Researcher: The target is a DUF3168 domain-containing protein from unclassified Massilia: MTILAAFLALVDPIMDGRAYRGVAPDGVQAPYAVFARVASVPGVTLDENGGADNESETRIQLDIYGAAGDVDARAAAVRSALKTWHISNVIQLELDSYESEVKLHRTMLDIATIHQ

The starting minibinder is: SELDEEPYKLLEAPAPSAKGEPIIIRVRASEERMEELEELVEELKERPLDEEEVVELARRYARKLRRRGKGPFEIEIRHGENMTIRMPLRKRKR

Predicted starting complex, target first:
């Protein structure tokens, strides 16, 4: 199972089946979530002096859209699920915003996962 | 939370924004972390930033701080009523 498939399995039940990789369908009912692997900022990789840990890092951006209360509740459930998820992870950023073009609240979680 | 179990310091500072409203930066961290976090605050203050630039800078620092492994921290960056970024990082286990 790929890391993104495992992530979908974690989040999709929280979103009542409305979690989508990449882009949500047109007309999807809120609350819904979209997630994708994000490009890393260019920076440090394993180097010769630090040795290799033989672990992979995958960065996932999860966006949850909906009414404010719905977004807050779903984001809280995702945070709780991540705490007990068997895959090592850290939430590096959280962003709350109102997206005027779609008239929905948004919470973004930027999640680093460490896996083999 | 590890921050609840350790003494920490609070730093709050305004920074310029490309849209004219200040960016409010609040940092809670152990004393060991404060020097690096002050660098982030100063970088945010160097010039007006738009929201995308703030997010990217925050990502860069979250990554840097996580790799350093020097204990927990929280950073809140707020721009008006419409954007709040939080960086709650845990220690990485080997």

Modeller: All structures and binding effects here are computed predictions, not measurements.

Researcher: Binder Arg26 has no steady target contact, while Arg63, on helix 2, lies against target Val41 and Arg59. What's the likely effect of R26N+R63E?

Modeller: Likely a gain in binding, so this becomes the template, the best design so far. Asn26 makes no contact, but Glu63 touches target Val44 and forms a salt bridge with target Arg59. Binder Arg60 and Arg67 also reach target Val41 and Glu57, respectively. Turning repulsion into attraction plausibly helps, though neither mutation is tested alone.

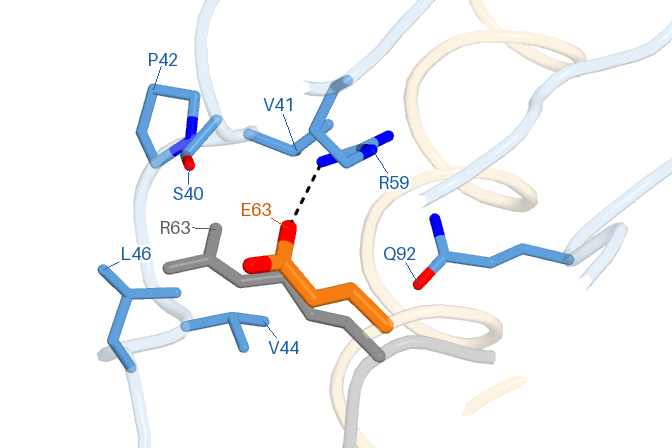
R63E near target Val41, Val44 and Arg59, with the old side chain gray, the new one orange and target residues blue. The close-ups each come from a single predicted structure, whose polar contacts are dashed; the discussion ignores those that don't recur across predictions.

Researcher: Binder Leu65, also on helix 2, has no lasting target contact. What is the expected effect of L65A?

Modeller: It is expected to diminish binding. Ala65 makes no contact either, while binder Arg60 loses target Val41 and binder Glu63 loses target Val44. A smaller side chain may let the helix shift in this template.

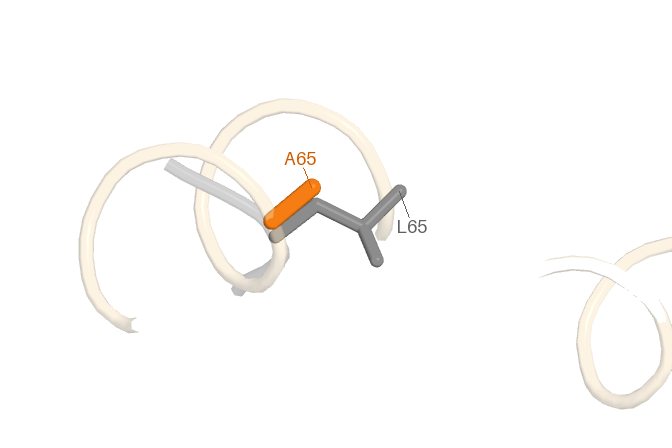
L65A, with no target residue close enough to draw.

Researcher: Binder Glu63 pairs with target Arg59, and binder Pro88, on strand 4, rests on target Glu94. Would E63R+P88F bind weaker than the template, or stronger?

Modeller: Much weaker, most likely, with no reliable placement on the target. Restoring the repulsion probably hurts, but the starting design accommodates Arg63, so the bulky phenylalanine may contribute.

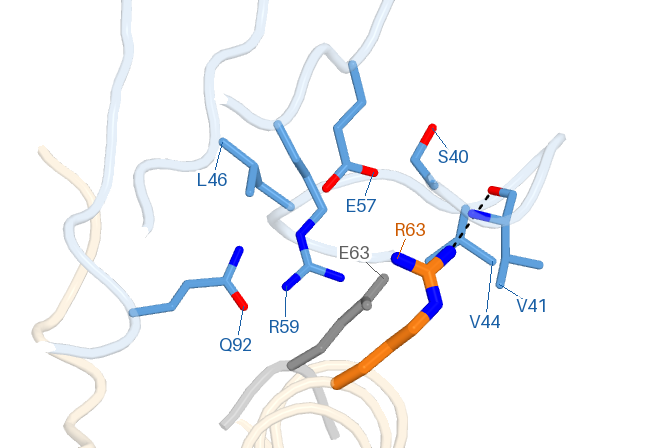
E63R near target Val41, Glu57 and Arg59.

Researcher: Binder Ala62, on helix 2, sits against target Gln92. Is A62L likely to reinforce the interaction?

Modeller: No, it likely undermines it severely, leaving the binder's position uncertain. This single mutation suggests a space too tight for leucine.

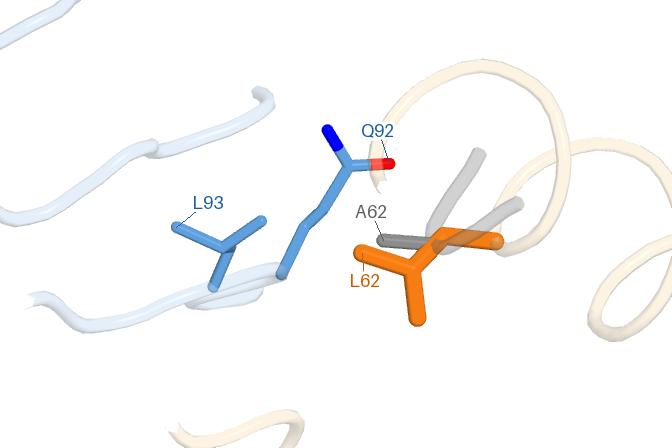
A62L beside target Gln92 and Leu93.

Researcher: A62E+K93F changes that same alanine and binder Lys93, a loop residue with no steady partner. What's the likely effect?

Modeller: Likely a large loss, with no dependable complex. Glutamate may also be too big beside target Gln92, although K93F could share the blame.

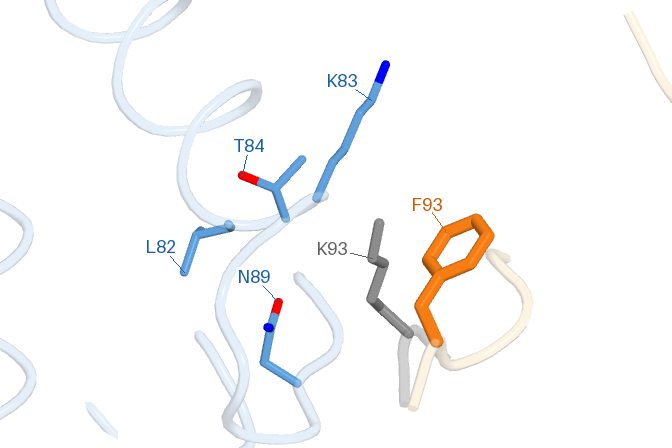
K93F near target Leu82, Lys83, Thr84 and Asn89.

Researcher: Binder Arg86, on strand 4, pairs backbones with target Glu94 and forms salt bridges with target Glu94 and Asp96. The binder's loop residue Arg90 grazes target Val90. What should I expect from R86Q+R90S?

Modeller: It is expected to diminish binding greatly, and no trustworthy arrangement emerges. Glutamine could keep the backbone bond but lacks the charge that suits those acids. The mutations' effects can't be separated, however.

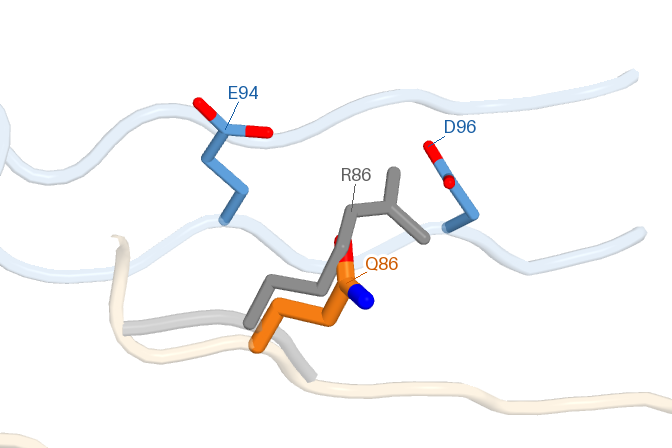
R86Q beside target Glu94 and Asp96.

Researcher: Binder Arg66, on helix 2, forms a salt bridge with target Glu57, hydrogen-bonds to target Gln92 and touches target Val90. Binder Ile85 lies on target Leu93 and Leu95. Would R66Y+I85Y bind weaker or stronger?

Modeller: Much weaker, most likely, and the new contacts are unclear. Losing the charge, crowding the interface with rings, or both could explain it.

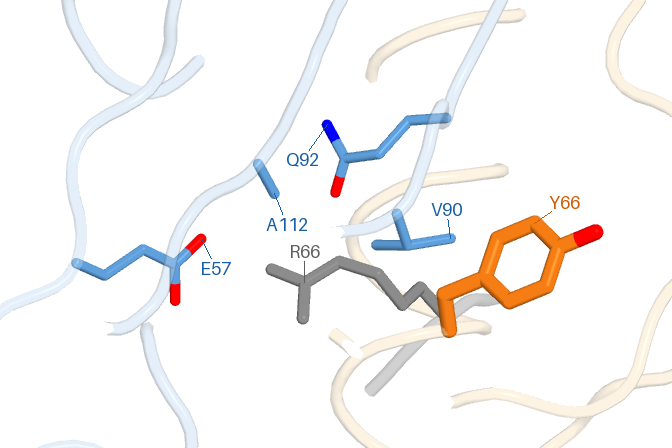
R66Y, laid onto the earlier design's pose, near target Glu57, Val90, Gln92 and Ala112.

Researcher: R66K+N82S+R92H changes binder Arg66 again, along with Asn82, whose backbone pairs with target Tyr98, and Arg92, a loop residue without steady contacts. Is the interaction likely to be reinforced?

Modeller: No, likely undermined, with no settled binding mode. Lysine keeps the charge but may miss arginine's reach and hydrogen bonding. The other mutations may matter too.

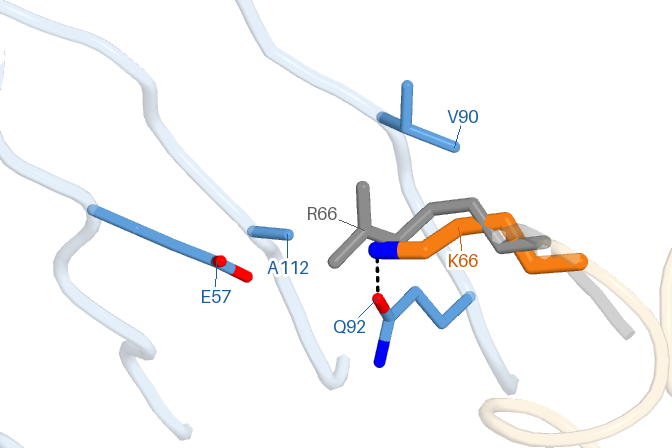
R66K near target Glu57, Val90, Gln92 and Ala112.

Researcher: Binder Leu10, on strand 1, doesn't engage the target. What's the likely effect of L10T?

Modeller: Likely a gain, and this becomes the template. Thr10 doesn't engage it either, and binder Arg86 loses its salt bridge to target Glu94. The contacts don't explain the improvement.

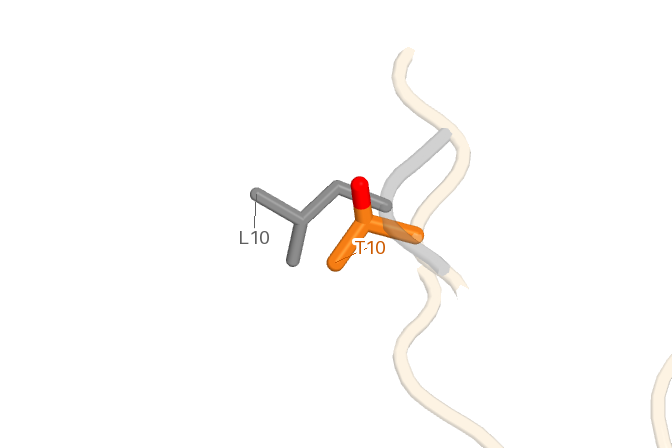
L10T, with no target residue near enough to show.

Researcher: Binder Ile24, on strand 2, and Arg33, on helix 1, also lack target partners. What is the expected effect of I24T+R33M?

Modeller: It is expected to diminish binding. Neither new residue makes contact, and binder Arg86 regains its bridge to target Glu94, so the interface offers no clear reason.

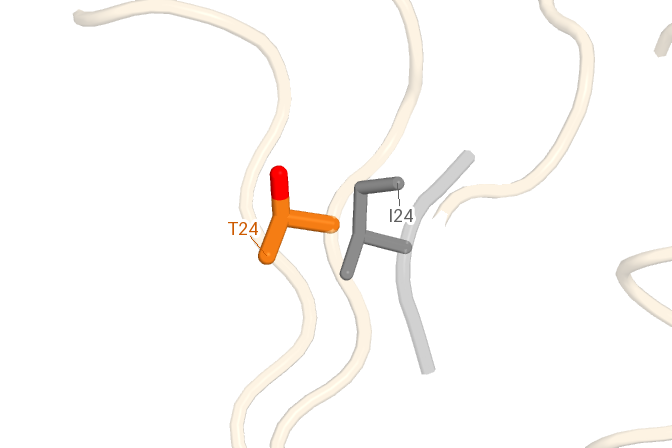
I24T, with no target residue within drawing range.

Researcher: Binder Arg66 and Arg86 form salt bridges with target Glu57 and Asp96, respectively, while binder Arg68 has no steady partner. Would R66E+R68Q+R86K bind weaker or stronger?

Modeller: Much weaker, most likely, without a credible docked structure. Glu66 would face the like charge of target Glu57, a plausible cause that this design doesn't isolate.

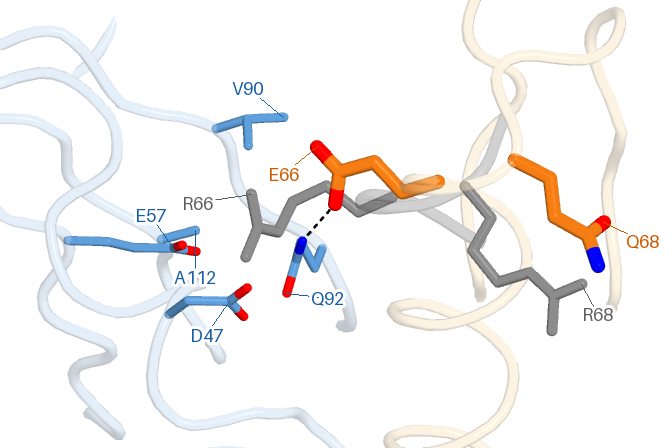
R66E+R68Q with target Asp47, Glu57, Val90 and Gln92.

Researcher: Binder Glu63 now touches target Ser40, hydrogen-bonds to target Val41's backbone and still pairs with target Arg59. E63M+R68H+N82K replaces it, the unengaged Arg68 and the strand-pairing Asn82. Is the interaction likely to be reinforced?

Modeller: No, likely badly undermined, and the binder can't be placed reliably. Methionine can't reproduce glutamate's polar bonds, which may account for some of the loss.

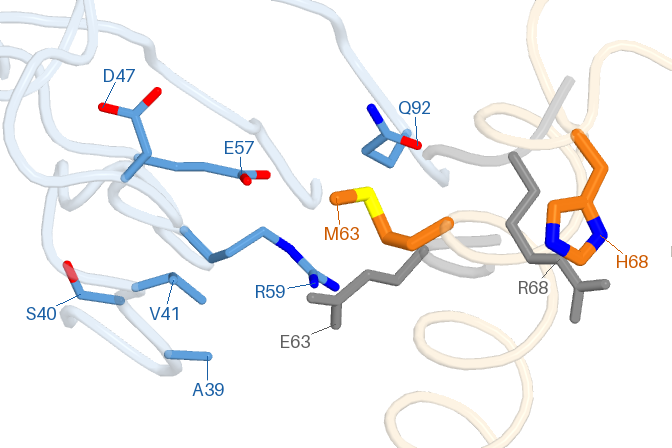
E63M+R68H with target Ser40, Val41, Asp47 and Arg59.

Researcher: Binder Glu5, in a loop, and Lys64, on helix 2, make no lasting target contacts. What's the likely effect of E5G+K64L?

Modeller: Likely a gain, and both mutations join the template. Gly5 makes no contact, while Leu64 brushes target Val44. Binder Arg59 adds a backbone hydrogen bond to target Arg59 and contact with target Met108, and binder Arg86 recovers its bridge to target Glu94. The helix may sit better, though either mutation could be responsible.

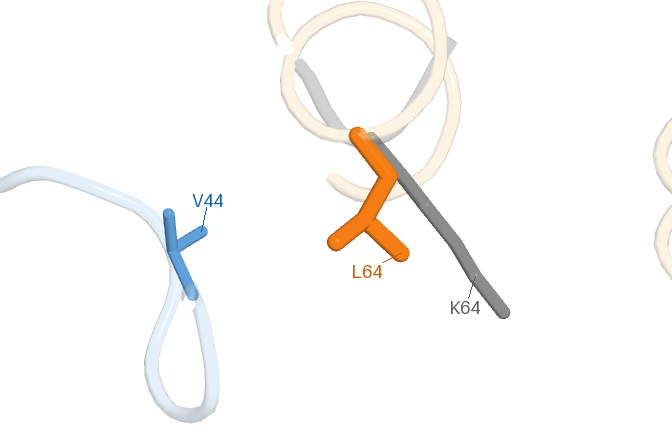
K64L beside target Val44.

Researcher: Binder Leu57, Tyr61 and Leu65 lie on helix 2 without steady target contacts. What should I expect from L57I+Y61W+L65A?

Modeller: It is expected to enhance binding, making this the template. None of the new residues engages the target, but binder Arg67 gains a hydrogen bond to target Val44's backbone. L65A alone is unfavorable in the earlier template, so context seems to matter. Perhaps the larger tryptophan compensates for the smaller alanine.

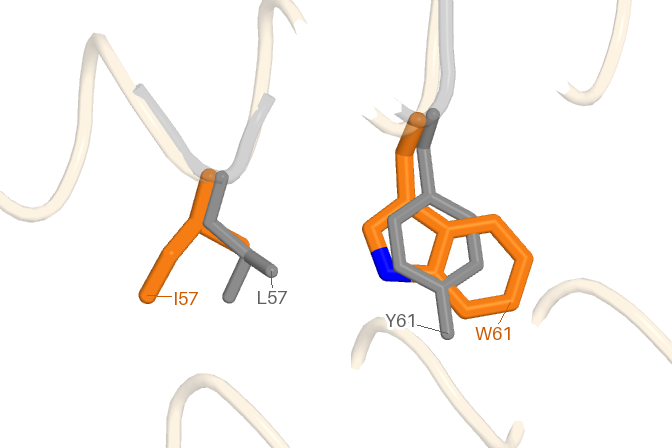
L57I+Y61W, with no target residue close enough to draw.

Researcher: Binder Pro88 rests on target Glu94, while binder Leu37, on helix 1, and Arg78, on strand 3, have no target partners. Would L37V+R78K+P88N bind weaker or stronger?

Modeller: Stronger, most likely, and all three carry forward. Asn88 only skims target Ile91, and Val37 and Lys78 make no contact. Removing proline may relax the pairing strand, but the contacts don't establish a cause.

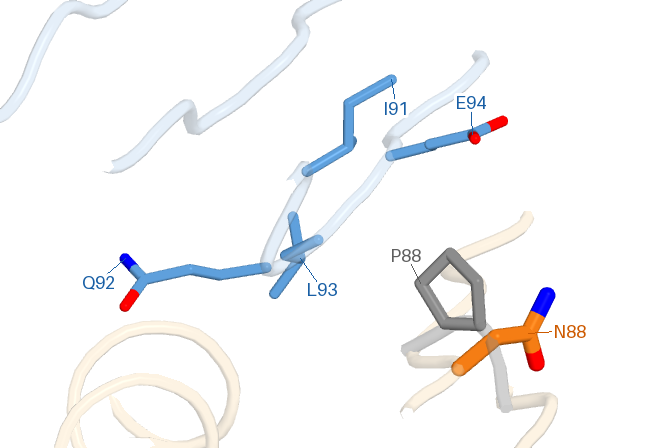
P88N near target Ile91, Gln92, Leu93 and Glu94.

Researcher: Binder Glu12, on strand 1, has no steady target contact. Is E12P likely to reinforce the interaction?

Modeller: No, it likely undermines it greatly. Pro12 makes no contact. Binder Met83 and Ile85 gain target Ser97 and Leu95, respectively, while binder Arg59 loses its backbone bond to target Arg59. Proline lacks a backbone NH and may disturb the binder's own sheet.

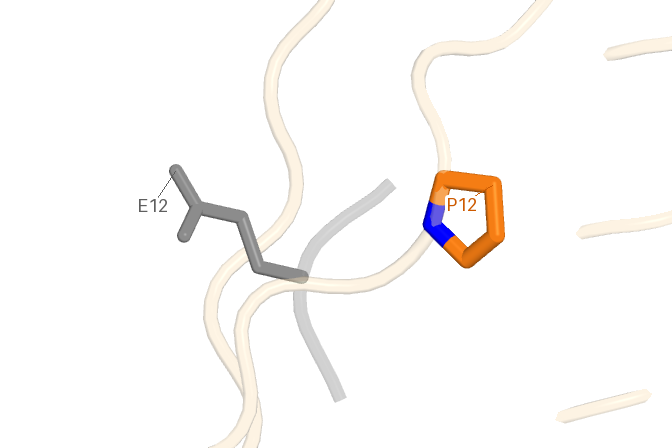
E12P, with the old binder laid onto the new pose and no target residue close enough to draw.

Researcher: Binder Arg66 contacts target Glu57, Val90, Gln92 and Ala112, and binder Met87, on strand 4, lies against target Leu93. What's the likely effect of R66Q+M87E?

Modeller: Likely a large loss, with no convincing complex. Glutamine gives up the salt bridge, and glutamate would put a charge against a hydrophobic residue. Either could hurt.

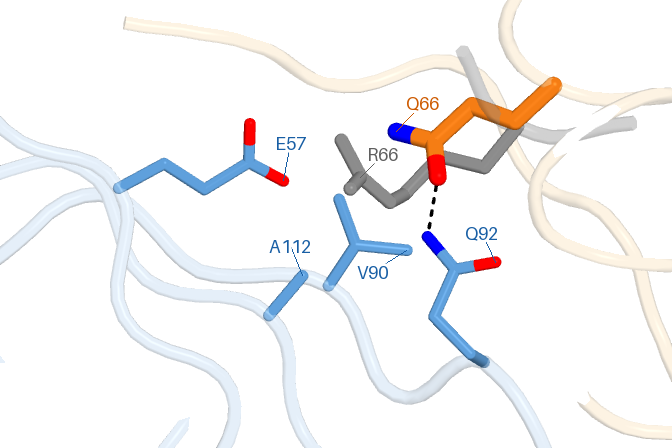
R66Q near target Glu57, Val90, Gln92 and Ala112.

Researcher: Which design is best overall?

Modeller: The template carrying E5G+L10T+R26N+L37V+L57I+Y61W+R63E+K64L+L65A+R78K+P88N. It is predicted to bind far better than the start, with a confidently modelled interface: SELDGEPYKTLEAPAPSAKGEPIIINVRASEERMEEVEELVEELKERPLDEEEVVEIARRWAELARRRGKGPFEIEIKHGENMTIRMNLRKRKR

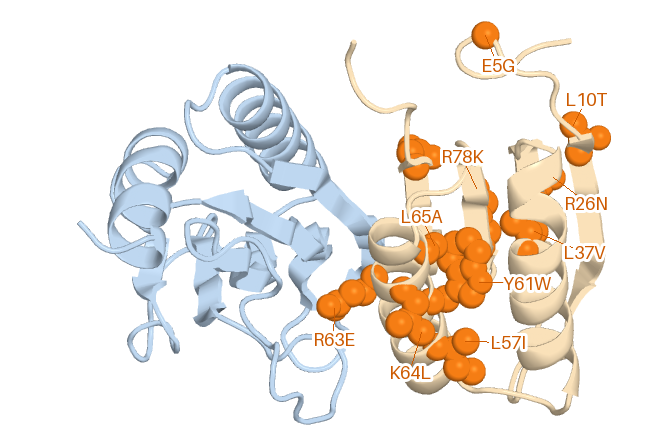
The final complex, with the target pale blue, the binder pale orange and side chains that differ from the start as orange spheres.

Researcher: What does this target want from a binder?

Modeller: The predictions favor a strand and a helix working together. On the strand, binder Asn82, Thr84 and Arg86 pair backbones with target Tyr98, Asp96 and Glu94, and Arg86 offers a positive charge to target Asp96. The binder's hydrophobic Met83, Ile85 and Met87, with Val55 from the helix, cover target Leu93 and Leu95.

On the helix, they favor a small residue at 62, glutamate at 63 facing target Arg59, and arginine at 66 facing target Glu57 and Gln92. Binder Leu64 ends up against target Val41, and binder Arg59, never mutated, bonds to target Gln61 and Asp110.

They disfavor bulk at 62, losing those charge pairs, a charge against target Leu93, and proline at 12 in the binder's first strand. Most of these preferences come from combined mutations, so they remain inferences.